# Fitting a helical minibinder to a surface of rings and charges

A protein surface that mixes aromatic rings with charged groups poses an awkward chemical problem. Covering the rings is usually favorable, but stripping water from the neighboring charges is costly unless they receive new partners. This site, on a mycothiol-dependent enzyme of the maleylpyruvate isomerase family from Nesterenkonia, presented such a mixture of tryptophans, carboxylates and arginines.

The target sequence, possibly one domain of the enzyme: MIDYLSTLTLLQQEFAASLEDADPHQPVPSCGGWTVGDLAEHLGGVHVWAAAQCRRDGTRVSDSPADVEATSAVARYRSRAQLLQQTLHELPADQPCDTLDDQGQNGNNTVSFWHRRQTHETLIHLWDLRTALHVPGPVAEAAVWADGIDEVVNFFYPRQVRVNRISPLRAGVMFNAEDVQRRWVIGSPAGQPSASLTGSAEDLALTLWGRGRGENLHMTGDRTAVLELRETAVTP

The starting minibinder, 79 residues long: SVTQEDVEEMRRAIREFEREVDAMPRFELWKAPAKLSMLAYELSRMRRAAAGDPELSRQLDALADELNRIKNKIFNRMF

In silico complex, binder last:
């Protein structure tokens, strides 16, 4: 349904273009304590790491010769983005590799896991960058933002519980994405949520990632359930 | 073969690694998985070599659990 590789390419291109016009020392409020330069180092580094996970070569996570020679943060980011794109295009999507899915509980221990994971990593951090620059956020289809909600609800939240970072949410919260006509319930019990949040897929996804936007959502039901959700690390 | 001293050396390496992870700025955490992978590889080798020794195996299994805990710490901070 979603062409993750094409989407990732466009998001990476937009991230690099936004970096070209940025002061690398400018703060990124949504990533407390970071500058734009720190954000670029983080995202580019995660691209390098994801490529190593795909190749099962985690011991070789290091700067490439091109990274060492890079004269700017944007040149370094472009080099790292290109490395990830080359890796993802070279390897079969169904090839086994290292992922974040502990022992394959969801059957997602293939290169295709990184197609999705890197798309959403790039989308959220592109939003962080463009917000810091006071310009309009990423241009992404509502379906891509909706897929990001799905990733949190169906992969990250269960993982955070499984790895004992959080206890299960005591109440369920329904997410209604009006622009894509889709619904999810995070927490328990499924199918009997105590509260609902309604809005765009973008605002719902950003809320799940702790980037605010709750003021753009319409809440019904148990306010305590929504507050618990906002205070719980449902994402890494 | 694997000795008790080898196990203690691995335990020290894992503890030092965790201290390094705790000290890393979040934007540099993407570098931590490389050392994690090196330790996991060596620990896997030691577990295979010690398979005939129940006590060393128990200790190495506990170290594998500890390394997995550190892995989850890294990944819970990295995104």
């Amino acid at each position: 349904m979603i062409d993750y590789l094409s989407t990732l390419t466009l998001l990476q291109q937009e991230f690099a273009a936004s970096l070209e016009d940025a002061d690398p020392h400018q703060p990124v409020p949504s990533c407390g304590g970071w500058t734009v330069g720190d954000l670029a180092e983080h995202l580019g580094g995660v691209h390098v790491w994801a490529a190593a996970q795909c190749r099962r070569d985690g011991t070789r996570v290091s700067d490439s010769p091109a990274d060492v020679e890079a004269t700017s943060a944007v040149a370094r980011y472009r080099s790292r983005a290109q490395l990830l794109q080359q890796t993802l295009h070279e390897l079969p999507a169904d090839q086994p590799c290292d992922t974040l899915d502990d022992q394959g509980q969801n059957g997602n221990n293939t290169v295709s896991f990184w197609h999705r994971r890197q798309t959403h990593e790039t989308l959220i951090h592109l939003w962080d960058l463009r917000t810091a620059l006071h310009v309009p956020g990423p241009v992404a289809e509502a379906a891509v933002w909706a897929d990001g909600i799905d990733e949190v609800v169906n992969f990250f939240y269960p993982r955070q519980v499984r790895v004992n970072r959080i206890s299960p949410l005591r109440a369920g919260v329904m997410f209604n994405a009006e622009d894509v006509q889709r619904r999810w319930v995070i927490g328990s019990p499924a199918g009997q949520p105590s509260a609902s949040l309604t809005g765009s897929a973008e605002d719902l996804a950003l809320t799940l990632w702790g980037r605010g936007r709750g003021e753009n959502l319409h809440m019904t039901g148990d306010r305590t359930a929504v507050l618990e959700l906002r205070e719980t690390a449902v994402t890494p | 073969s694997v000795t008790q001293e080898d196990v203690e050396e691995m335990r020290r390496a894992i503890r030092e690694f965790e201290r390094e992870v705790d000290a890393m700025p979040r934007f540099e955490l993407w570098k931590a998985p490389a050392k994690l992978s090196m330790l996991a590889y060596e620990l896997s080798r030691m577990r295979r070599a010690a398979a005939g020794d129940p006590e060393l195996s128990r200790q190495l299994d506990a170290l594998a659990d500890e390394l997995n805990r550190i892995k989850n710490k890294i990944f819970n901070r990295m995104f």

Nothing was measured at the bench; all structures and effects on binding were computed. Each design was made from, and compared with, the best one so far, called the template.

## Helix 2 and the binder's tail

The first design combined R26Q and F27M in helix 2 and was predicted to impair binding. Glutamine still rested on the target's W34, as arginine had. Methionine kept phenylalanine's contact with target D38 but not with W34, and the binder's W30 lost its hydrogen bond to target E41. Removing the ring may have loosened this patch, although neither change was tested alone.

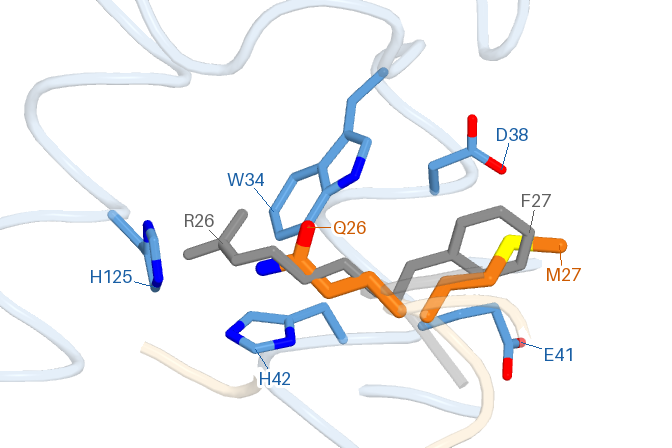
R26Q and F27M near target W34, D38 and E41, with old side chains gray, new ones orange and target residues blue. In every panel, a dashed line is a polar contact in that particular model; the text follows the consensus of the predictions, so the two can differ.

F27H alone was predicted to be neutral, and the template stayed. Histidine preserved the packing on target W34 and D38, reached E41 and hydrogen-bonded to D38. Across the interface, the binder's N76 lost a hydrogen bond to target R159. A polar ring apparently served about as well as a nonpolar one.

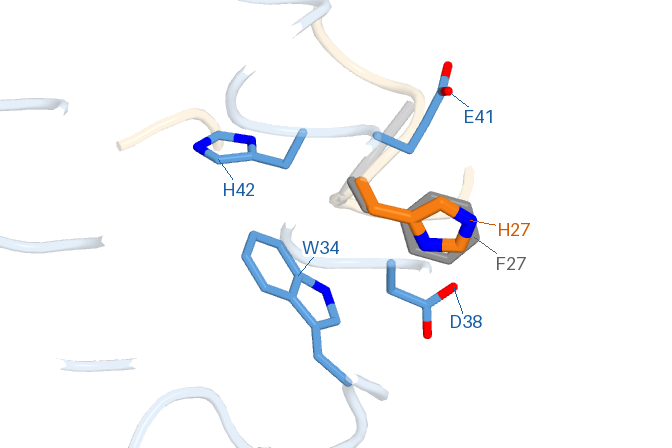
F27H with target W34, D38, E41 and H42.

S37L in helix 2, paired with F79K at the binder's C terminus, was predicted to destabilize the complex severely. In the template, S37 lay against target G58, and F79 against target W49, L100 and P236. The variant could not be placed reliably, so its contacts were unknown. Crowding by leucine and a charge among nonpolar groups were both plausible causes.

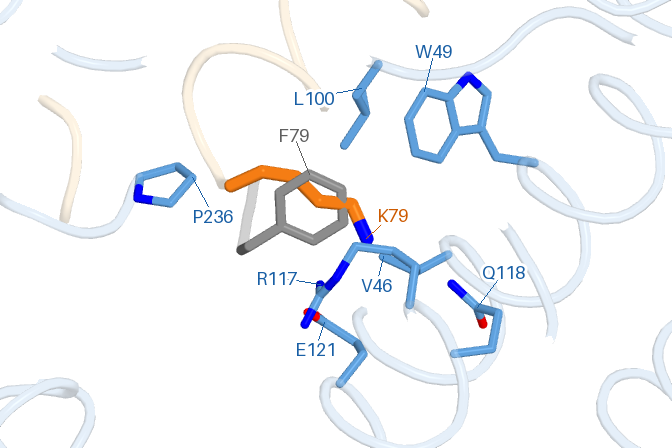
F79K with target residues including W49, L100, R117 and P236.

Combining F79K with F27M was also predicted to be strongly deleterious. Again no dependable bound arrangement emerged. Both changes removed aromatic rings that had rested on the target. The recurrence of F79K cast suspicion on the lysine, but did not isolate its effect.

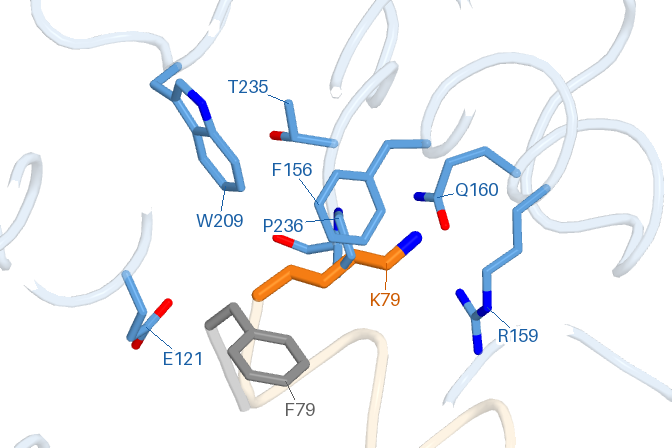
F79K, laid onto the earlier design's pose, with target E121, F156, R159, W209 and P236.

## Helix 3 and the target's arginines

N72E, in helix 3, was predicted to improve binding and entered the template. Asparagine had simply touched target V163. Glutamate kept that contact and formed a salt bridge with target R159, while the binder's N76 gave up its hydrogen bond to R159 and rearranged its bonding to target R165. The new charge pair probably outweighed the cost of approaching another carboxylate, target D102.

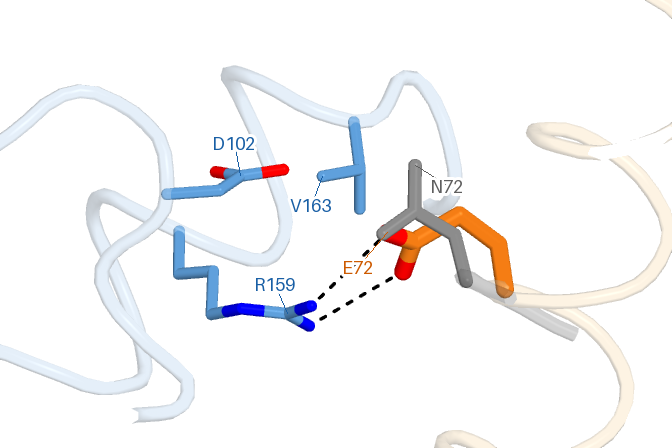
N72E with target D102, R159 and V163.

The next design, F27H with N76D in helix 3, was predicted to destabilize the complex. Histidine again hydrogen-bonded to target D38, and aspartate replaced a hydrogen bond to target R165 with a salt bridge. The binder's E72 gained a backbone hydrogen bond with R165, while its F79 lost one with target H125. These mostly attractive-looking exchanges did not explain the decline.

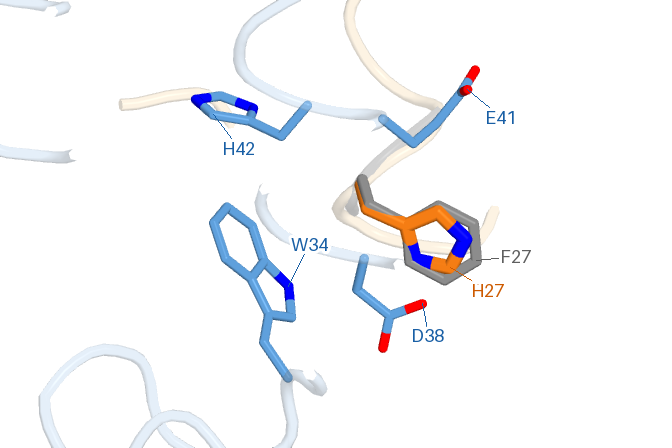
F27H beside target W34, D38, E41 and H42.

## The middle of helix 2

P33Q was predicted to leave binding about unchanged and was not retained. Like proline, glutamine lay against target W49, and its longer side chain also reached V61. The binder's S37 gained contact with target G58, but its W30 left target V46 and its F79 lost the backbone bond to target H125. Gains and losses may have cancelled.

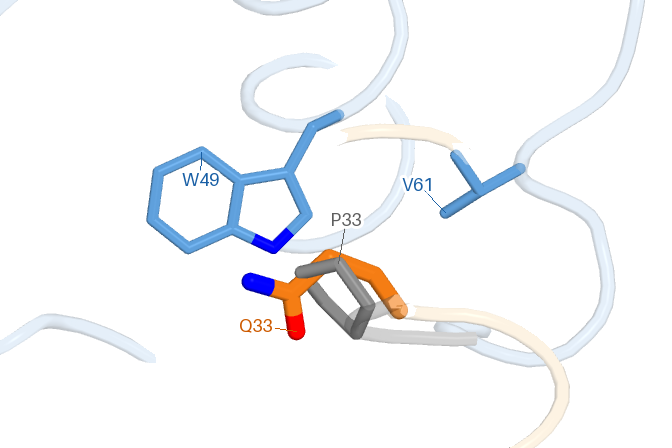
P33Q with target W49 and V61.

K31I, in the same helix, was predicted to impair binding greatly. Lysine had held no persistent contact, and isoleucine only grazed target V61, so the local contacts offered little explanation. Elsewhere, the binder's F27 and W30 lost packing on target E41 and V46, respectively, and its N76 lost the hydrogen bond to target R165. Perhaps the positive charge had helped orient the helix near acidic target residues.

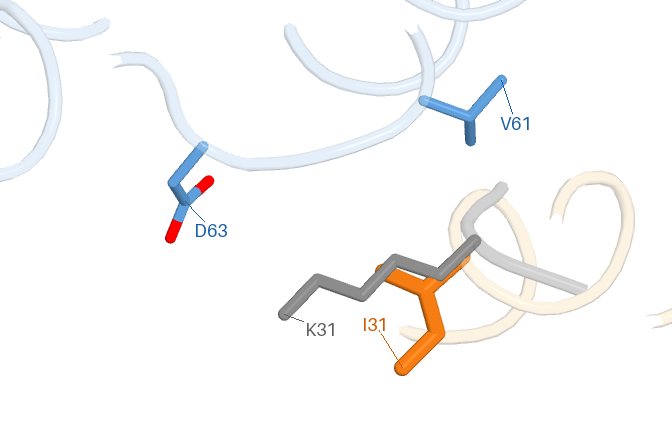
K31I with target V61 and D63.

Together, F27H and its helix neighbor E28R were predicted to be neutral, leaving the template as it was. Histidine added its usual hydrogen bond to target D38. Arginine merely brushed target E41, where glutamate had made no lasting contact. Reversing a charge near an acidic patch might have been expected to help, but no salt bridge formed.

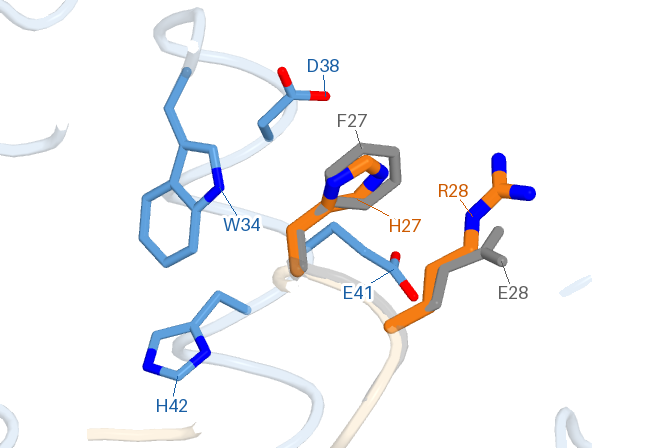
F27H and E28R with target W34, D38, E41 and H42.

A design carrying K31W and N76P was predicted to be highly deleterious. No trustworthy placement on the target was found. Proline removed the side chain that had hydrogen-bonded to target R165 and, lacking a backbone NH, may have distorted helix 3. Tryptophan replaced a flexible cation with a bulky ring. Either change could have been responsible.

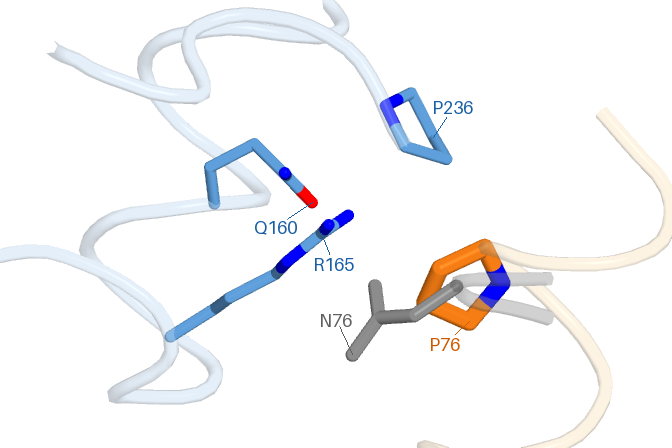
N76P, laid onto the earlier design's pose, with target Q160, R165 and P236.

E28R with P33Q was predicted to stabilize the complex, and both changes joined the template. Glutamine kept proline's packing on target W49, hydrogen-bonded to it and reached V61. Position 28 still had no steady partner, but the binder's K31 now formed a salt bridge with target D63, and its W30 gained packing on target E41 while leaving V46. Each change had appeared in a neutral design, so the pair may have worked together to settle helix 2.

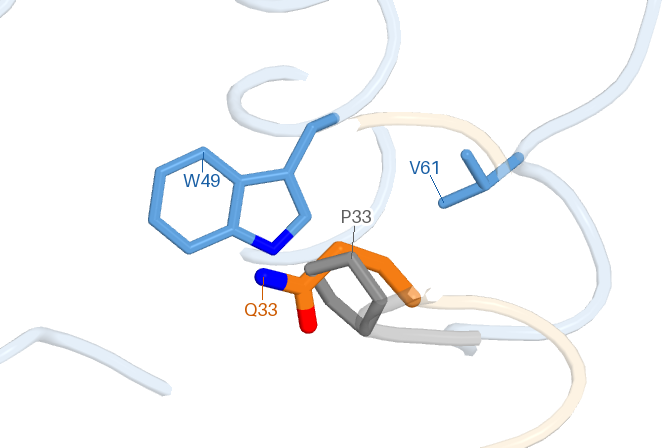
P33Q beside target W49 and V61.

## The contact faces of both helices

On its own, N76D was predicted to have no appreciable effect and was not kept. Asparagine had touched target R165 and P236; aspartate formed a salt bridge with R165 but left P236. The charge pair may only have repaid the cost of partly dehydrating a carboxylate, consistent with its earlier failure to help alongside F27H.

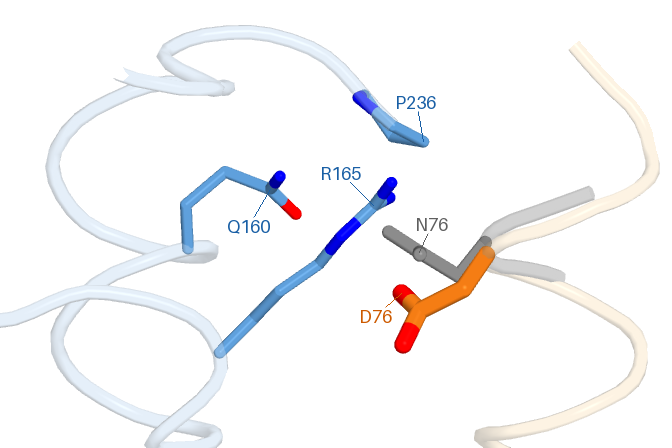
N76D with target Q160, R165 and P236.

F27H combined with F75I in helix 3 was predicted to be beneficial, and this design became the template. Histidine kept the ring's packing and added the hydrogen bond to target D38. Isoleucine retained target L100 and P236 but gave up W49, F156 and R159, while the binder's F79 gained contact with F156. A smaller neighbor may have let the terminal ring seat better. F27H had been neutral on an earlier template, but F75I was never tested alone, so the gain belonged to the pair.

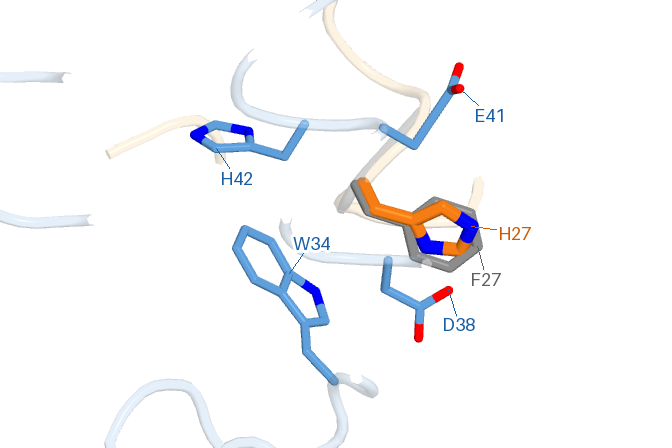
F27H among target W34, D38, E41 and H42.

Two changes in helix 3, K71R and E72Q, were predicted to impair binding. Arginine preserved lysine's salt bridge with target D102 and avoided its close approach to the like-charged target R159. Glutamine, however, traded the salt bridge with R159 for a hydrogen bond and left target V163. The binder's I75 and F79 also lost some packing. The missing negative charge was a likely cause, given the earlier result for N72E, though K71R could have contributed.

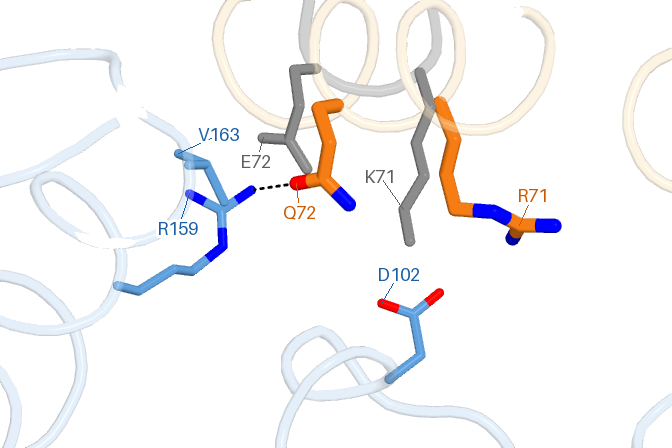
K71R and E72Q with target D102, R159 and V163.

Back in helix 2, K31N was predicted to destabilize the complex markedly. The short, neutral amide lost the salt bridge to target D63 and found no replacement. The binder's Q33 also left target V61, and its F79 left target R117 and W209. Since polar and nonpolar substitutes had both fared badly, lysine's charge and reach probably mattered, even in a template that had shown no steady bridge.

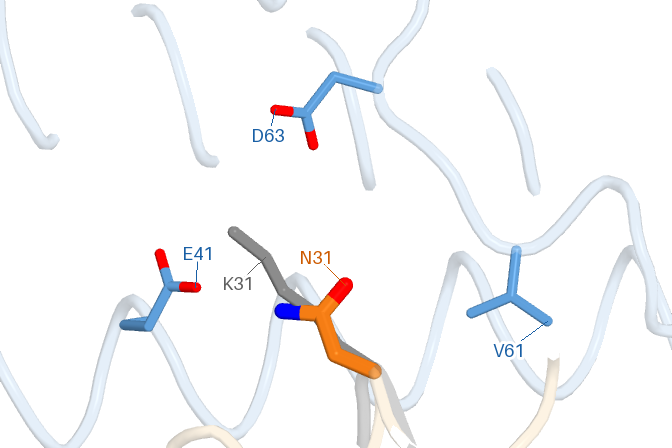
K31N with target E41, V61 and D63.

A34V in helix 2, together with F79A in the tail, was predicted to be severely deleterious. Phenylalanine had nestled among target L100, R117, F156, W209 and P236, whereas alanine reached only P236. Binder position 34 switched from target V61 to W49, the binder's W30 and Q33 also left V61, and its K31 lost the bridge to target D63. An emptied pocket and a displaced helix were both plausible, and this design could not separate them.

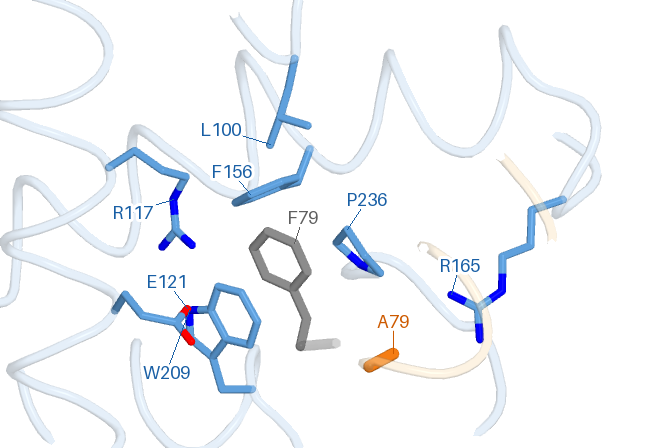
F79A with target residues including L100, R117, F156, W209 and P236.

H27L was predicted to impair binding sharply. Leucine still touched target W34 and D38 and reached H42, but lost the E41 contact and could not hydrogen-bond to D38. The binder's F79 also shifted from target R117 and F156 toward V46 and W49. Phenylalanine had matched histidine without that hydrogen bond, so the loss of a flat ring seemed a better explanation than the loss of polarity alone.

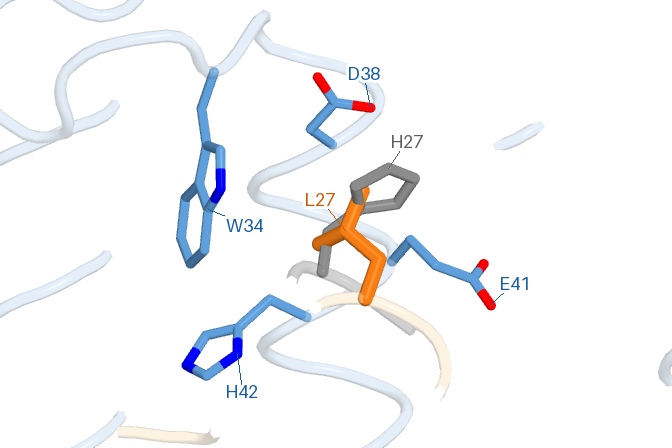
H27L with target W34, D38, E41 and H42.

## The interface as a whole

The best design carried F27H, E28R, P33Q, N72E and F75I, and was predicted to bind far better than the start, with a confidently modelled interface.

Its sequence: SVTQEDVEEMRRAIREFEREVDAMPRHRLWKAQAKLSMLAYELSRMRRAAAGDPELSRQLDALADELNRIKEKIINRMF

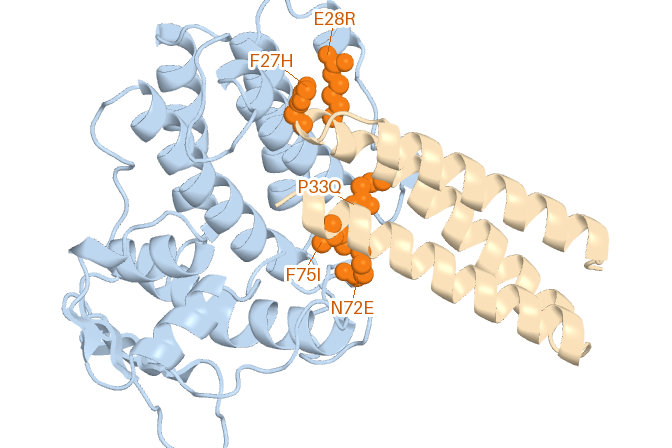
The final complex, with the target pale blue, the binder pale orange and side chains that differ from the start as orange spheres.

Along helix 2, the predictions favored a flat ring, histidine or phenylalanine, at binder position 27 against target W34, D38 and E41, and a long cation at 31 facing target D63. Glutamine at 33, against target W49 and V61, was favored together with arginine at 28. The binder's W30 packed broadly and hydrogen-bonded to target E41, although it was never varied.

Along helix 3 and the tail, they favored a carboxylate at 72 for target R159, beside the retained K71 that paired with target D102. Isoleucine at 75, introduced with histidine at 27, suited target L100 and P236, and phenylalanine at 79 filled the space beside target F156 and W209.

The predictions argued against leucine at 27 and uncharged residues at 31, and gave no reward for an added salt bridge at 76. With less certainty, because the changes came in pairs, they also disfavored methionine at 27, extra bulk at 34 or 37, proline at 76, and a small or charged residue in place of the terminal ring.